Improving a Nanobody Against a Lyase-Related Protein: Worked Problems

The target is a putative enzyme related to lactoylglutathione lyase, from Microbacteriaceae; the sequence shown may be one domain of it. The binder is a nanobody, a single antibody domain that grips mainly through three loops, CDR1, CDR2 and CDR3. Residues are numbered sequentially along each chain as shown, not by an antibody scheme.

Target sequence: MFSSTTAVPSFSVDDLDAAKSFYGETLGLKVELTEMGTLTLHFGGGGEGFVYPKPDHVPATFTVLNFVVDDVEAAVDDLNARGVTTKIYGDDVSGMQTDEKGIVRGDDGAGFIAWFRDPAGNVLAVLSAS

Starting binder sequence: QVQLQESGGGLVQSGGSLRLSCAASRNLSDALSMGWYRQAPGNQRELVASILPFNITIYVDSVKGRFTISRDIAENTVYLQMNSLNPEDTAVYYCKGDWDEGTEIVAYWGKGTQVTVSS

Here is the predicted structure of the unmutated complex.
Amino acid sequence: MFSSTTAVPSFSVDDLDAAKSFYGETLGLKVELTEMGTLTLHFGGGGEGFVYPKPDHVPATFTVLNFVVDDVEAAVDDLNARGVTTKIYGDDVSGMQTDEKGIVRGDDGAGFIAWFRDPAGNVLAVLSAS
Amino acid sequence: QVQLQESGGGLVQSGGSLRLSCAASRNLSDALSMGWYRQAPGNQRELVASILPFNITIYVDSVKGRFTISRDIAENTVYLQMNSLNPEDTAVYYCKGDWDEGTEIVAYWGKGTQVTVSS
Repeated sequence: MFSSTTAVPSFSVDDLDAAKSFYGETLGLKVELTEMGTLTLHFGGGGEGFVYPKPDHVPATFTVLNFVVDDVEAAVDDLNARGVTTKIYGDDVSGMQTDEKGIVRGDDGAGFIAWFRDPAGNVLAVLSAS
Repeated sequence: QVQLQESGGGLVQSGGSLRLSCAASRNLSDALSMGWYRQAPGNQRELVASILPFNITIYVDSVKGRFTISRDIAENTVYLQMNSLNPEDTAVYYCKGDWDEGTEIVAYWGKGTQVTVSS
């Protein structure tokens, strides 16, 4: 039924101005505030995301966006330089084996990953393909 | 209440193979980490292998190339394929899972399965 349909992911935040600054300025995405009072995020490759303000926002307990990059270590360094903490798991999750910056380095070409949060507490990830 | 049930342990000769299974009652697809740990008598429990989202896997150095962790989402089961076993691999093997509950990260342990490698 929907195999040829375009889908647009969406999630909520509690402070739309903080979200606009984070996704636009900190993450470097093209971000537009719509007349409806929502944000459109433009991803590499042409996809879009839809962010709406929700006064009673509760952060998801799962990753809402995964950014696939060539170099996770460089991306993590850039995030930390811009004030984004990437060590949000690790002390409580022994199997992750995160380093001081929160990077998990997979074995046998499995790739790297790190997690961080937006200002609304949503969980995001940066990862490399294997 | 999450349950993890290990199986597949037993006695095997040096150089042999075993496959451990860990059946979970909670959905594995949203786990932060699933892993195998082992504890020999008199030692602390140590990580053996873990599998994270996007099949990112981690192994302790002593098992690299010999052990493979995997999971089957449809069967809701994590596996540990253990090849080229030696007596130093003798231990109780435990399955562990970690989930983000929002306000806390919760961990669950299985009861363990004994692996004994004879010379």

The target's site has two characters. Strand residues N66, F112, I113, W115 and L127 offer a largely greasy, aromatic surface. Around them run loops: Y89 and the stretch D92 to Q97, then V104 to G111 with acidic D107 and D108, and P59, T61 and F62. In the starting model, the binder's CDR2 covers much of the strand surface, while CDR1 and CDR3 lean on the Y89 to M96 side.

Every structure and every effect on binding here is computed by a structure prediction model, not measured. Each variant is compared with the running best, which at first is the starting binder.

1. Problem: Classify the effect of L52E, F54D and I56V in CDR2, together with K96L in CDR3, on binding to the target as increased, decreased, or unchanged.
Solution: Decreased, by a large predicted margin; the running best stays. In the running best, L52 packs on M96 and V104, F54 on N66 and L127, and I56 on G111 and I113, while K96 hydrogen-bonds to S94. The model cannot place the variant reliably, so no new contacts can be read. Probably the acids at 52 and 54 suit greasy surroundings badly, but the four edits are not separated.

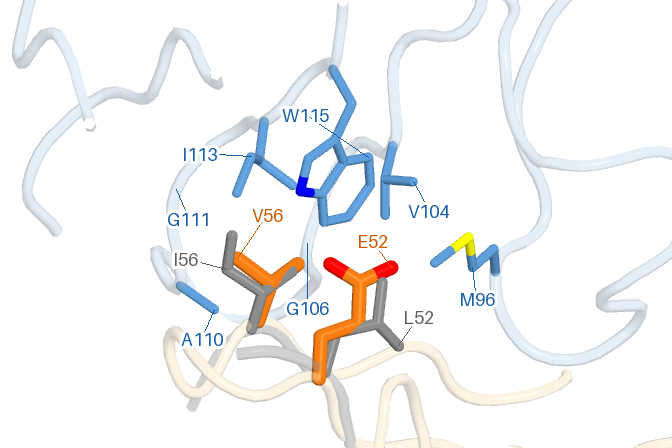
L52E and I56V laid onto the earlier design's pose, old side chains gray, new ones orange, and target residues including M96, V104, I113 and W115 blue. Only one of the repeated predictions is pictured each time, with dashes for its possible hydrogen bonds; the text goes by what most predictions agree on, which may be fewer bonds.

2. Problem: If we swap in the variant with S50T, T57G and Y59N in CDR2 and I105H in CDR3, does the binder hold onto the target any differently?
Solution: Yes, it is predicted to lose hold, and heavily; the running best stays. S50 hydrogen-bonds to the backbone of G95, T57 and Y59 both make backbone hydrogen bonds with D107, Y59 also packs on D107, and I105 packs on Y89 and V93. With the edits, the modelled pose is too uncertain to show what replaces these. One plausible factor is the loss of bulk at 57 and 59, though no single edit can be blamed.

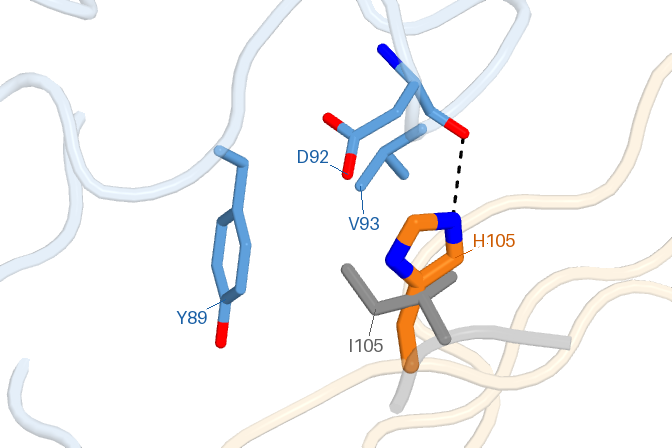
I105H beside target residues Y89, D92 and V93.

3. Problem: Quick sanity check on T57->R in CDR2: gain, loss, or wash?
Solution: Gain, by prediction, and T57->R joins the running best. The backbone-to-backbone hydrogen bond between residue 57 and D107 is kept, so the edit costs no contact here. Elsewhere, the binder's D100 now packs on T61. The likely benefit is charge: R57 puts a positive group near acidic D107 and D108, although the model shows no salt bridge from it.

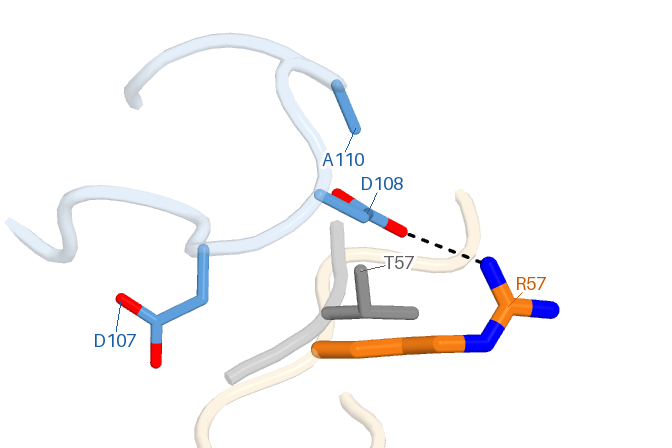
T57->R near target residues D107, D108 and A110.

4. Problem: Does the F54->L variant, in CDR2, represent an improvement in binding to the target?
Solution: No, a regression, and a large one by prediction; F54 stays. F54 packs on N66, I113 and L127, whereas L54 keeps only L127. The binder's L32 also loses V93 and I58 loses V104. Two gains, I56 packing on A110 and a salt bridge from D100 to R117, do not make up for this. Leucine is still greasy, so the likely shortfall is the size and aromatic face of the lost ring.

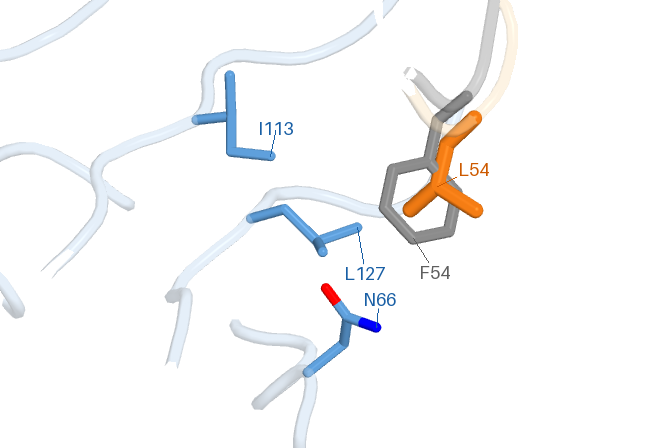
F54->L against target residues N66, I113 and L127.

5. Problem: Does binding survive S50G and N55S in CDR2, plus D100T and G102S in CDR3, intact?
Solution: No, it weakens greatly in the prediction, and the running best is kept. There, S50 packs on S94 and D100 on T61, while N55 and G102 make only light contact with A110 and T61. The variant has no dependable modelled pose, so its contacts stay unknown. Glycine at 50 removes a side chain that was in use, which may contribute, but the edits arrive together and the cause stays open.

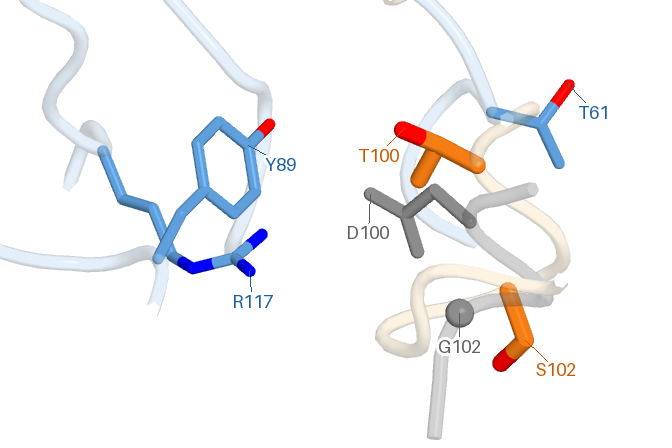
D100T and G102S beside target residues T61, Y89 and R117.

6. Problem: Kindly let me know what you would expect D98->R, in CDR3, to do to the strength of binding, if anything.
Solution: Probably weaken it: the prediction is plainly worse, and D98 stays. D98 packs on V93 and hydrogen-bonds to S94, both to its side chain and to its backbone. R98 still packs on V93 but bonds instead to the backbone of D92. Nearby, S33 and S50 pick up backbone bonds and L47 packs on M96, while Y37 loses its bond to S94, and L32 and L52 let go of M96. The lost grip on S94 is the likeliest cost.

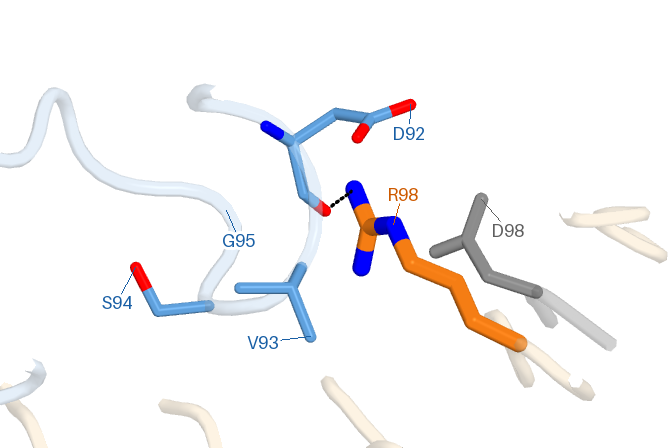
D98->R among target residues D92, V93, S94 and G95.

7. Problem: Classify the effect of I58->N, in CDR2, on binding to the target as increased, decreased, or unchanged.
Solution: Unchanged, or nearly so, in the prediction; the edit is not carried forward. I58 packs on V104. N58 gives up that greasy contact and hydrogen-bonds to the backbone of R105 instead. The two probably offset each other, which suggests that this position tolerates a polar side chain.

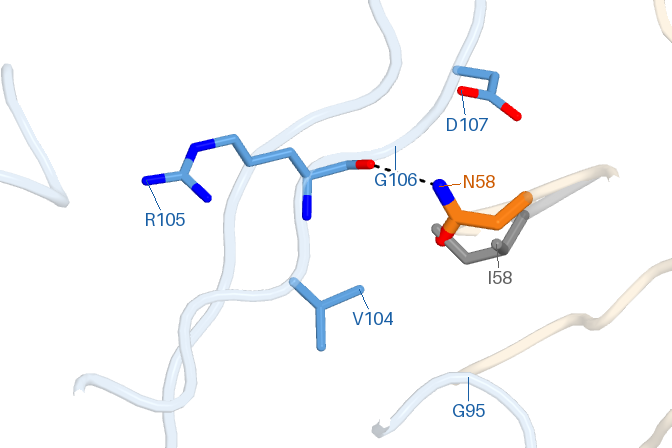
I58->N near target residues V104, R105 and D107.

8. Problem: If we swap in the D98->N variant, again in CDR3, does the binder hold onto the target any differently?
Solution: Yes, it loses hold by a large predicted margin, so D98 remains. N98 keeps the hydrogen bond to the backbone of S94 but loses the one to the S94 side chain, along with the packing on V93. L32 also lets go of V93. Asparagine is close to aspartate in size but uncharged, so the negative charge may matter here. Why this ranks below the arginine variant, the contacts do not say.

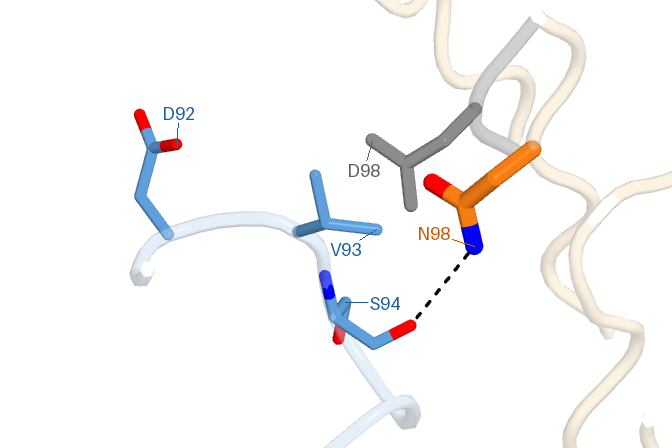
D98->N facing target residues D92, V93 and S94.

9. Problem: Quick sanity check on L32->A in CDR1: gain, loss, or wash?
Solution: Loss, and a large one by prediction; L32 stays. L32 packs on Y89, V93 and M96. A32 keeps no more than a slight touch on M96. Alanine is probably too small to fill the space between the binder and these three residues.

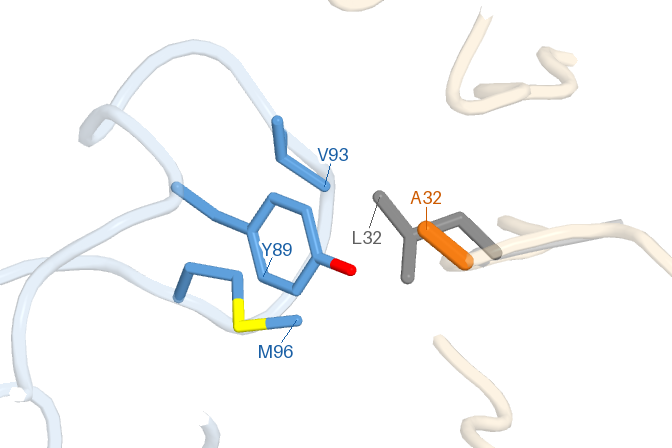
L32->A beside target residues Y89, V93 and M96.

10. Problem: Does the I58->T variant, in CDR2, represent an improvement in binding to the target?
Solution: Yes, a predicted improvement, and I58->T enters the running best. I58 packs on V104; T58 only grazes G95, V104, R105 and D107. The contact list therefore does not explain the gain. A small, partly polar side chain may simply sit more easily among these mixed loop residues.

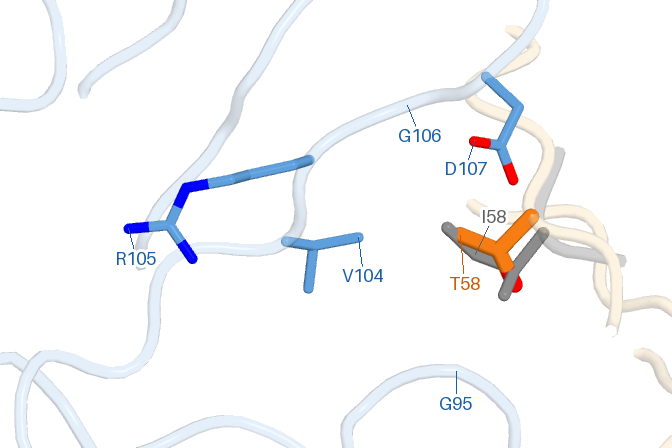
I58->T near target residues G95, V104, R105 and D107.

11. Problem: Does binding survive E104->D, in CDR3, intact?
Solution: Yes, intact, with about the same predicted binding; the running best keeps E104. Neither E104 nor D104 has a steady contact with the target, and the edit preserves the negative charge while shortening the side chain. Little change is what one would expect.

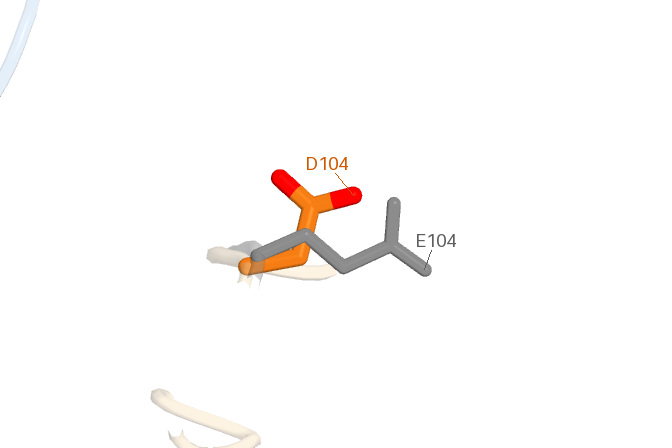
E104->D, with no target residue close enough to be drawn.

12. Problem: Kindly let me know what you would expect W99F, D100Y, G102P and E104D, all in CDR3, to do to the strength of binding, if anything.
Solution: Probably strengthen it: the prediction is better, and all four edits are carried forward. D100 packs on T61, and Y100 packs on both T61 and F62. P102 lightly touches P59 and T61, D104 grazes T61, and F99, like W99, has no steady contact. E101 gains a backbone hydrogen bond to T61 and L32 gains W115, while I105 loses Y89 and V93. The larger, aromatic Y100 plausibly helps, but the edits are not separated; E104->D alone changed little in the earlier background.

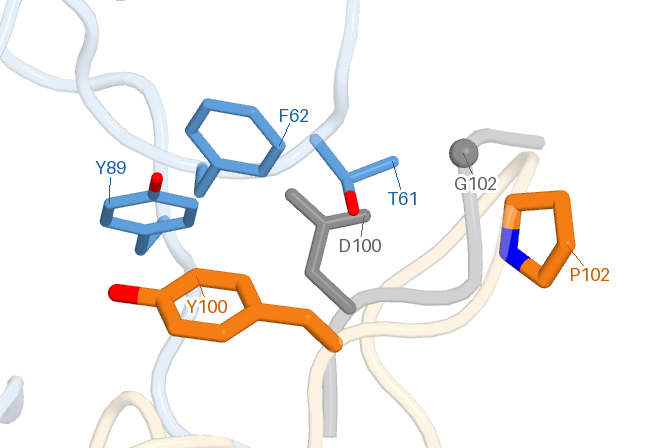
D100Y and G102P against target residues T61, F62 and Y89.

13. Problem: Classify the effect of K96->N, in CDR3, on binding to the target as increased, decreased, or unchanged.
Solution: Decreased, with a large predicted drop; K96 stays. K96 hydrogen-bonds to the backbone of D92, while N96 merely brushes G95. Y37, L47 and D98 gain contacts with G95, Q97 and S94, yet L32 loses V93 and S33 loses S94 altogether. Asparagine is shorter and uncharged, so it probably cannot stand in for lysine's reach and charge.

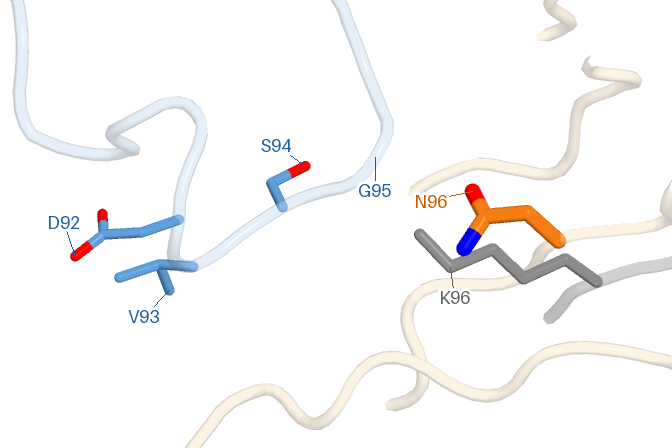
K96->N near target residues D92, V93, S94 and G95.

14. Problem: If we swap in the variant with P53I, N55R and I56S in CDR2 and Y100T in CDR3, does the binder hold onto the target any differently?
Solution: Yes, it loses hold badly in the prediction, and none of the edits is kept. Before them, P53 packs on W115, I56 on G111 and I113, and Y100 on T61 and F62, while N55 only grazes A110. Afterwards the model settles on no trustworthy pose. Polar S56 and the smaller T100 both give up greasy bulk, a likely handicap, but the blame cannot be divided.

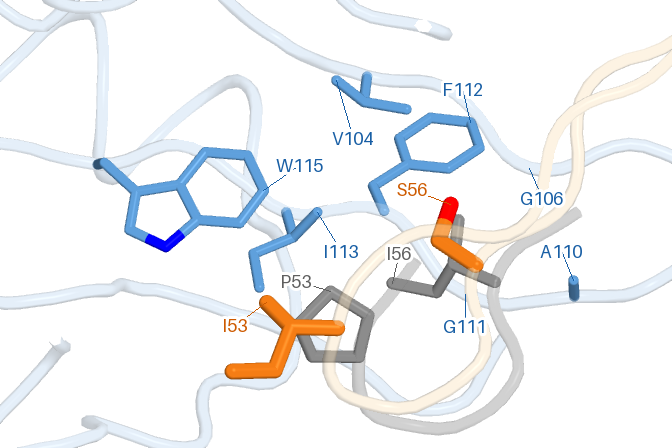
P53I and I56S laid onto the earlier design's pose, near target residues V104, G111, I113 and W115.

15. Problem: Quick sanity check on S33->N in CDR1: gain, loss, or wash?
Solution: Loss, and a large one as modelled; S33 stays. S33 packs on S94 and hydrogen-bonds to its backbone. N33 packs on M96 instead. Y37 loses both its bond to S94 and its packing there, and L32 loses V93; new contacts from L47 to Q97 and I105 to Y89 do not compensate. Asparagine's extra bulk is probably too much for this spot.

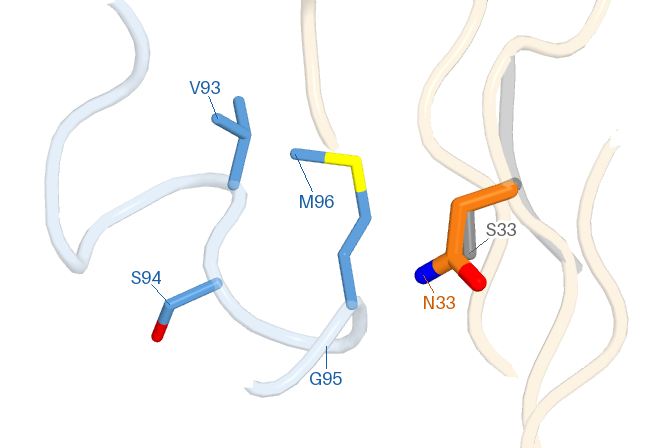
S33->N among target residues V93, S94, G95 and M96.

16. Problem: Does the E101->S variant, in CDR3, represent an improvement in binding to the target?
Solution: No; predicted binding is neither better nor worse, and E101 is retained. Residue 101 meets T61 through a backbone hydrogen bond, and S101 makes the same one. Since the side chain is not what makes this contact, changing it probably matters little.

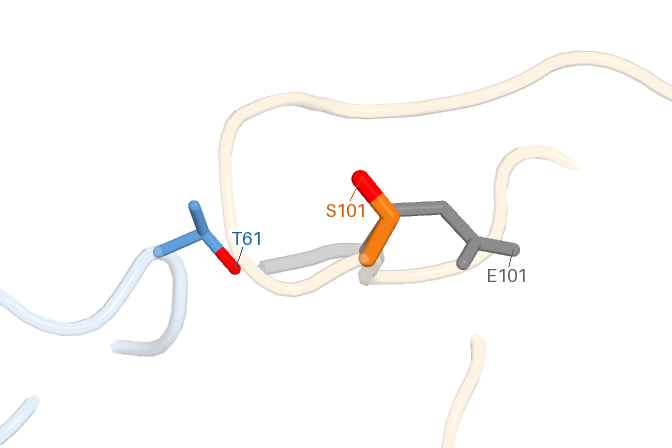
E101->S beside target residue T61.

17. Problem: Does binding survive L32->H, in CDR1, intact?
Solution: No, it weakens by a large predicted margin; L32 stays. L32 now packs on Y89, V93, M96 and W115. H32 keeps the aromatic pair, Y89 and W115, but loses V93 and M96. S33 and Y37 also lose their contacts with S94, while I105 regains Y89 and V93. Histidine is more polar than leucine, which probably suits V93 and M96 less well.

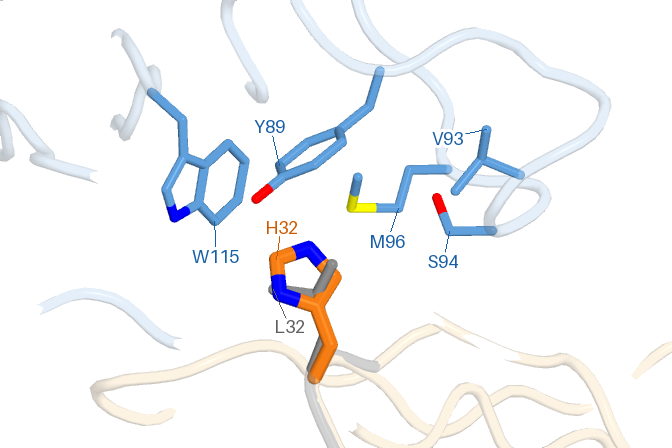
L32->H facing target residues Y89, V93, M96 and W115.

18. Problem: Kindly let me know what you would expect S50->N, in CDR2, to do to the strength of binding, if anything.
Solution: Probably weaken it, and by a lot on this prediction; S50 stays. S50 packs on S94, whereas N50 only skims Q97. L32 loses V93 and M96, and S33 loses its packing on S94, while I105 gains Y89 and V93. The larger asparagine probably crowds a place that suits a small side chain.

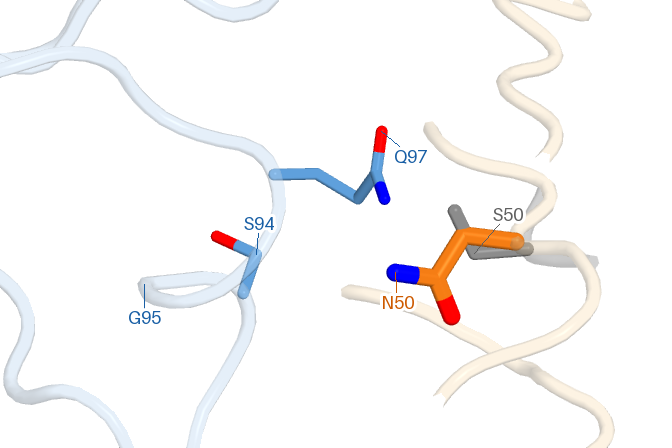
S50->N near target residues S94, G95 and Q97.

The overall best is therefore the design reached with the four CDR3 edits. It carries T57R, I58T, W99F, D100Y, G102P and E104D, and is predicted to bind far better than the starting binder.

Final binder sequence: QVQLQESGGGLVQSGGSLRLSCAASRNLSDALSMGWYRQAPGNQRELVASILPFNIRTYVDSVKGRFTISRDIAENTVYLQMNSLNPEDTAVYYCKGDFYEPTDIVAYWGKGTQVTVSS

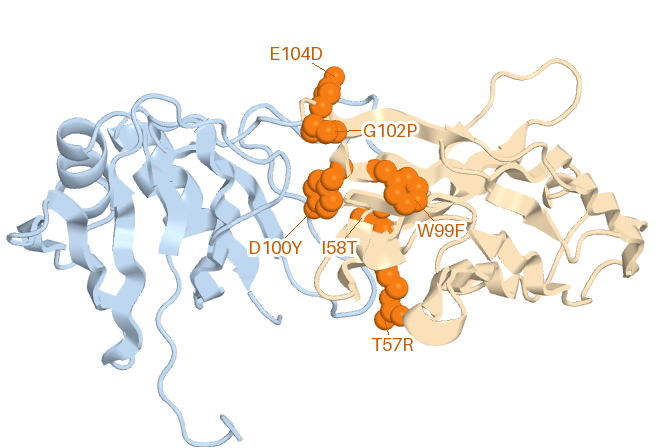
The whole final complex, target pale blue and binder pale orange, with side chains that differ from the start as orange spheres.

What does this target want from a binder? At position 32 the predictions favor a greasy side chain of leucine's size, reaching Y89, V93, M96 and W115; both alanine and histidine cost heavily. At 54 they favor a full aromatic ring against N66, I113 and L127, since even leucine falls well short.

Around S94, small and exact looks best. Serines at 33 and 50 each lose heavily when replaced by asparagine, and D98 outperforms both asparagine and arginine. K96 is worth keeping for its bond to the backbone of D92.

Near D107, arginine at 57 is favored, with the backbone bond left in place. Position 58 accepts asparagine and does better with threonine, so it needs no large greasy group. At 100, tyrosine over T61 and F62 appears in the winning combination, though its own share is untested. Positions 101 and 104 tolerate the single changes tried.

L52, P53, I56, Y59 and I105 were changed only in groups that did badly. Keeping them is the cautious choice, not a proven need. Above all, the predictions advise against shrinking or adding polarity to the side chains that cover the greasy surface, and against enlarging the serines beside S94.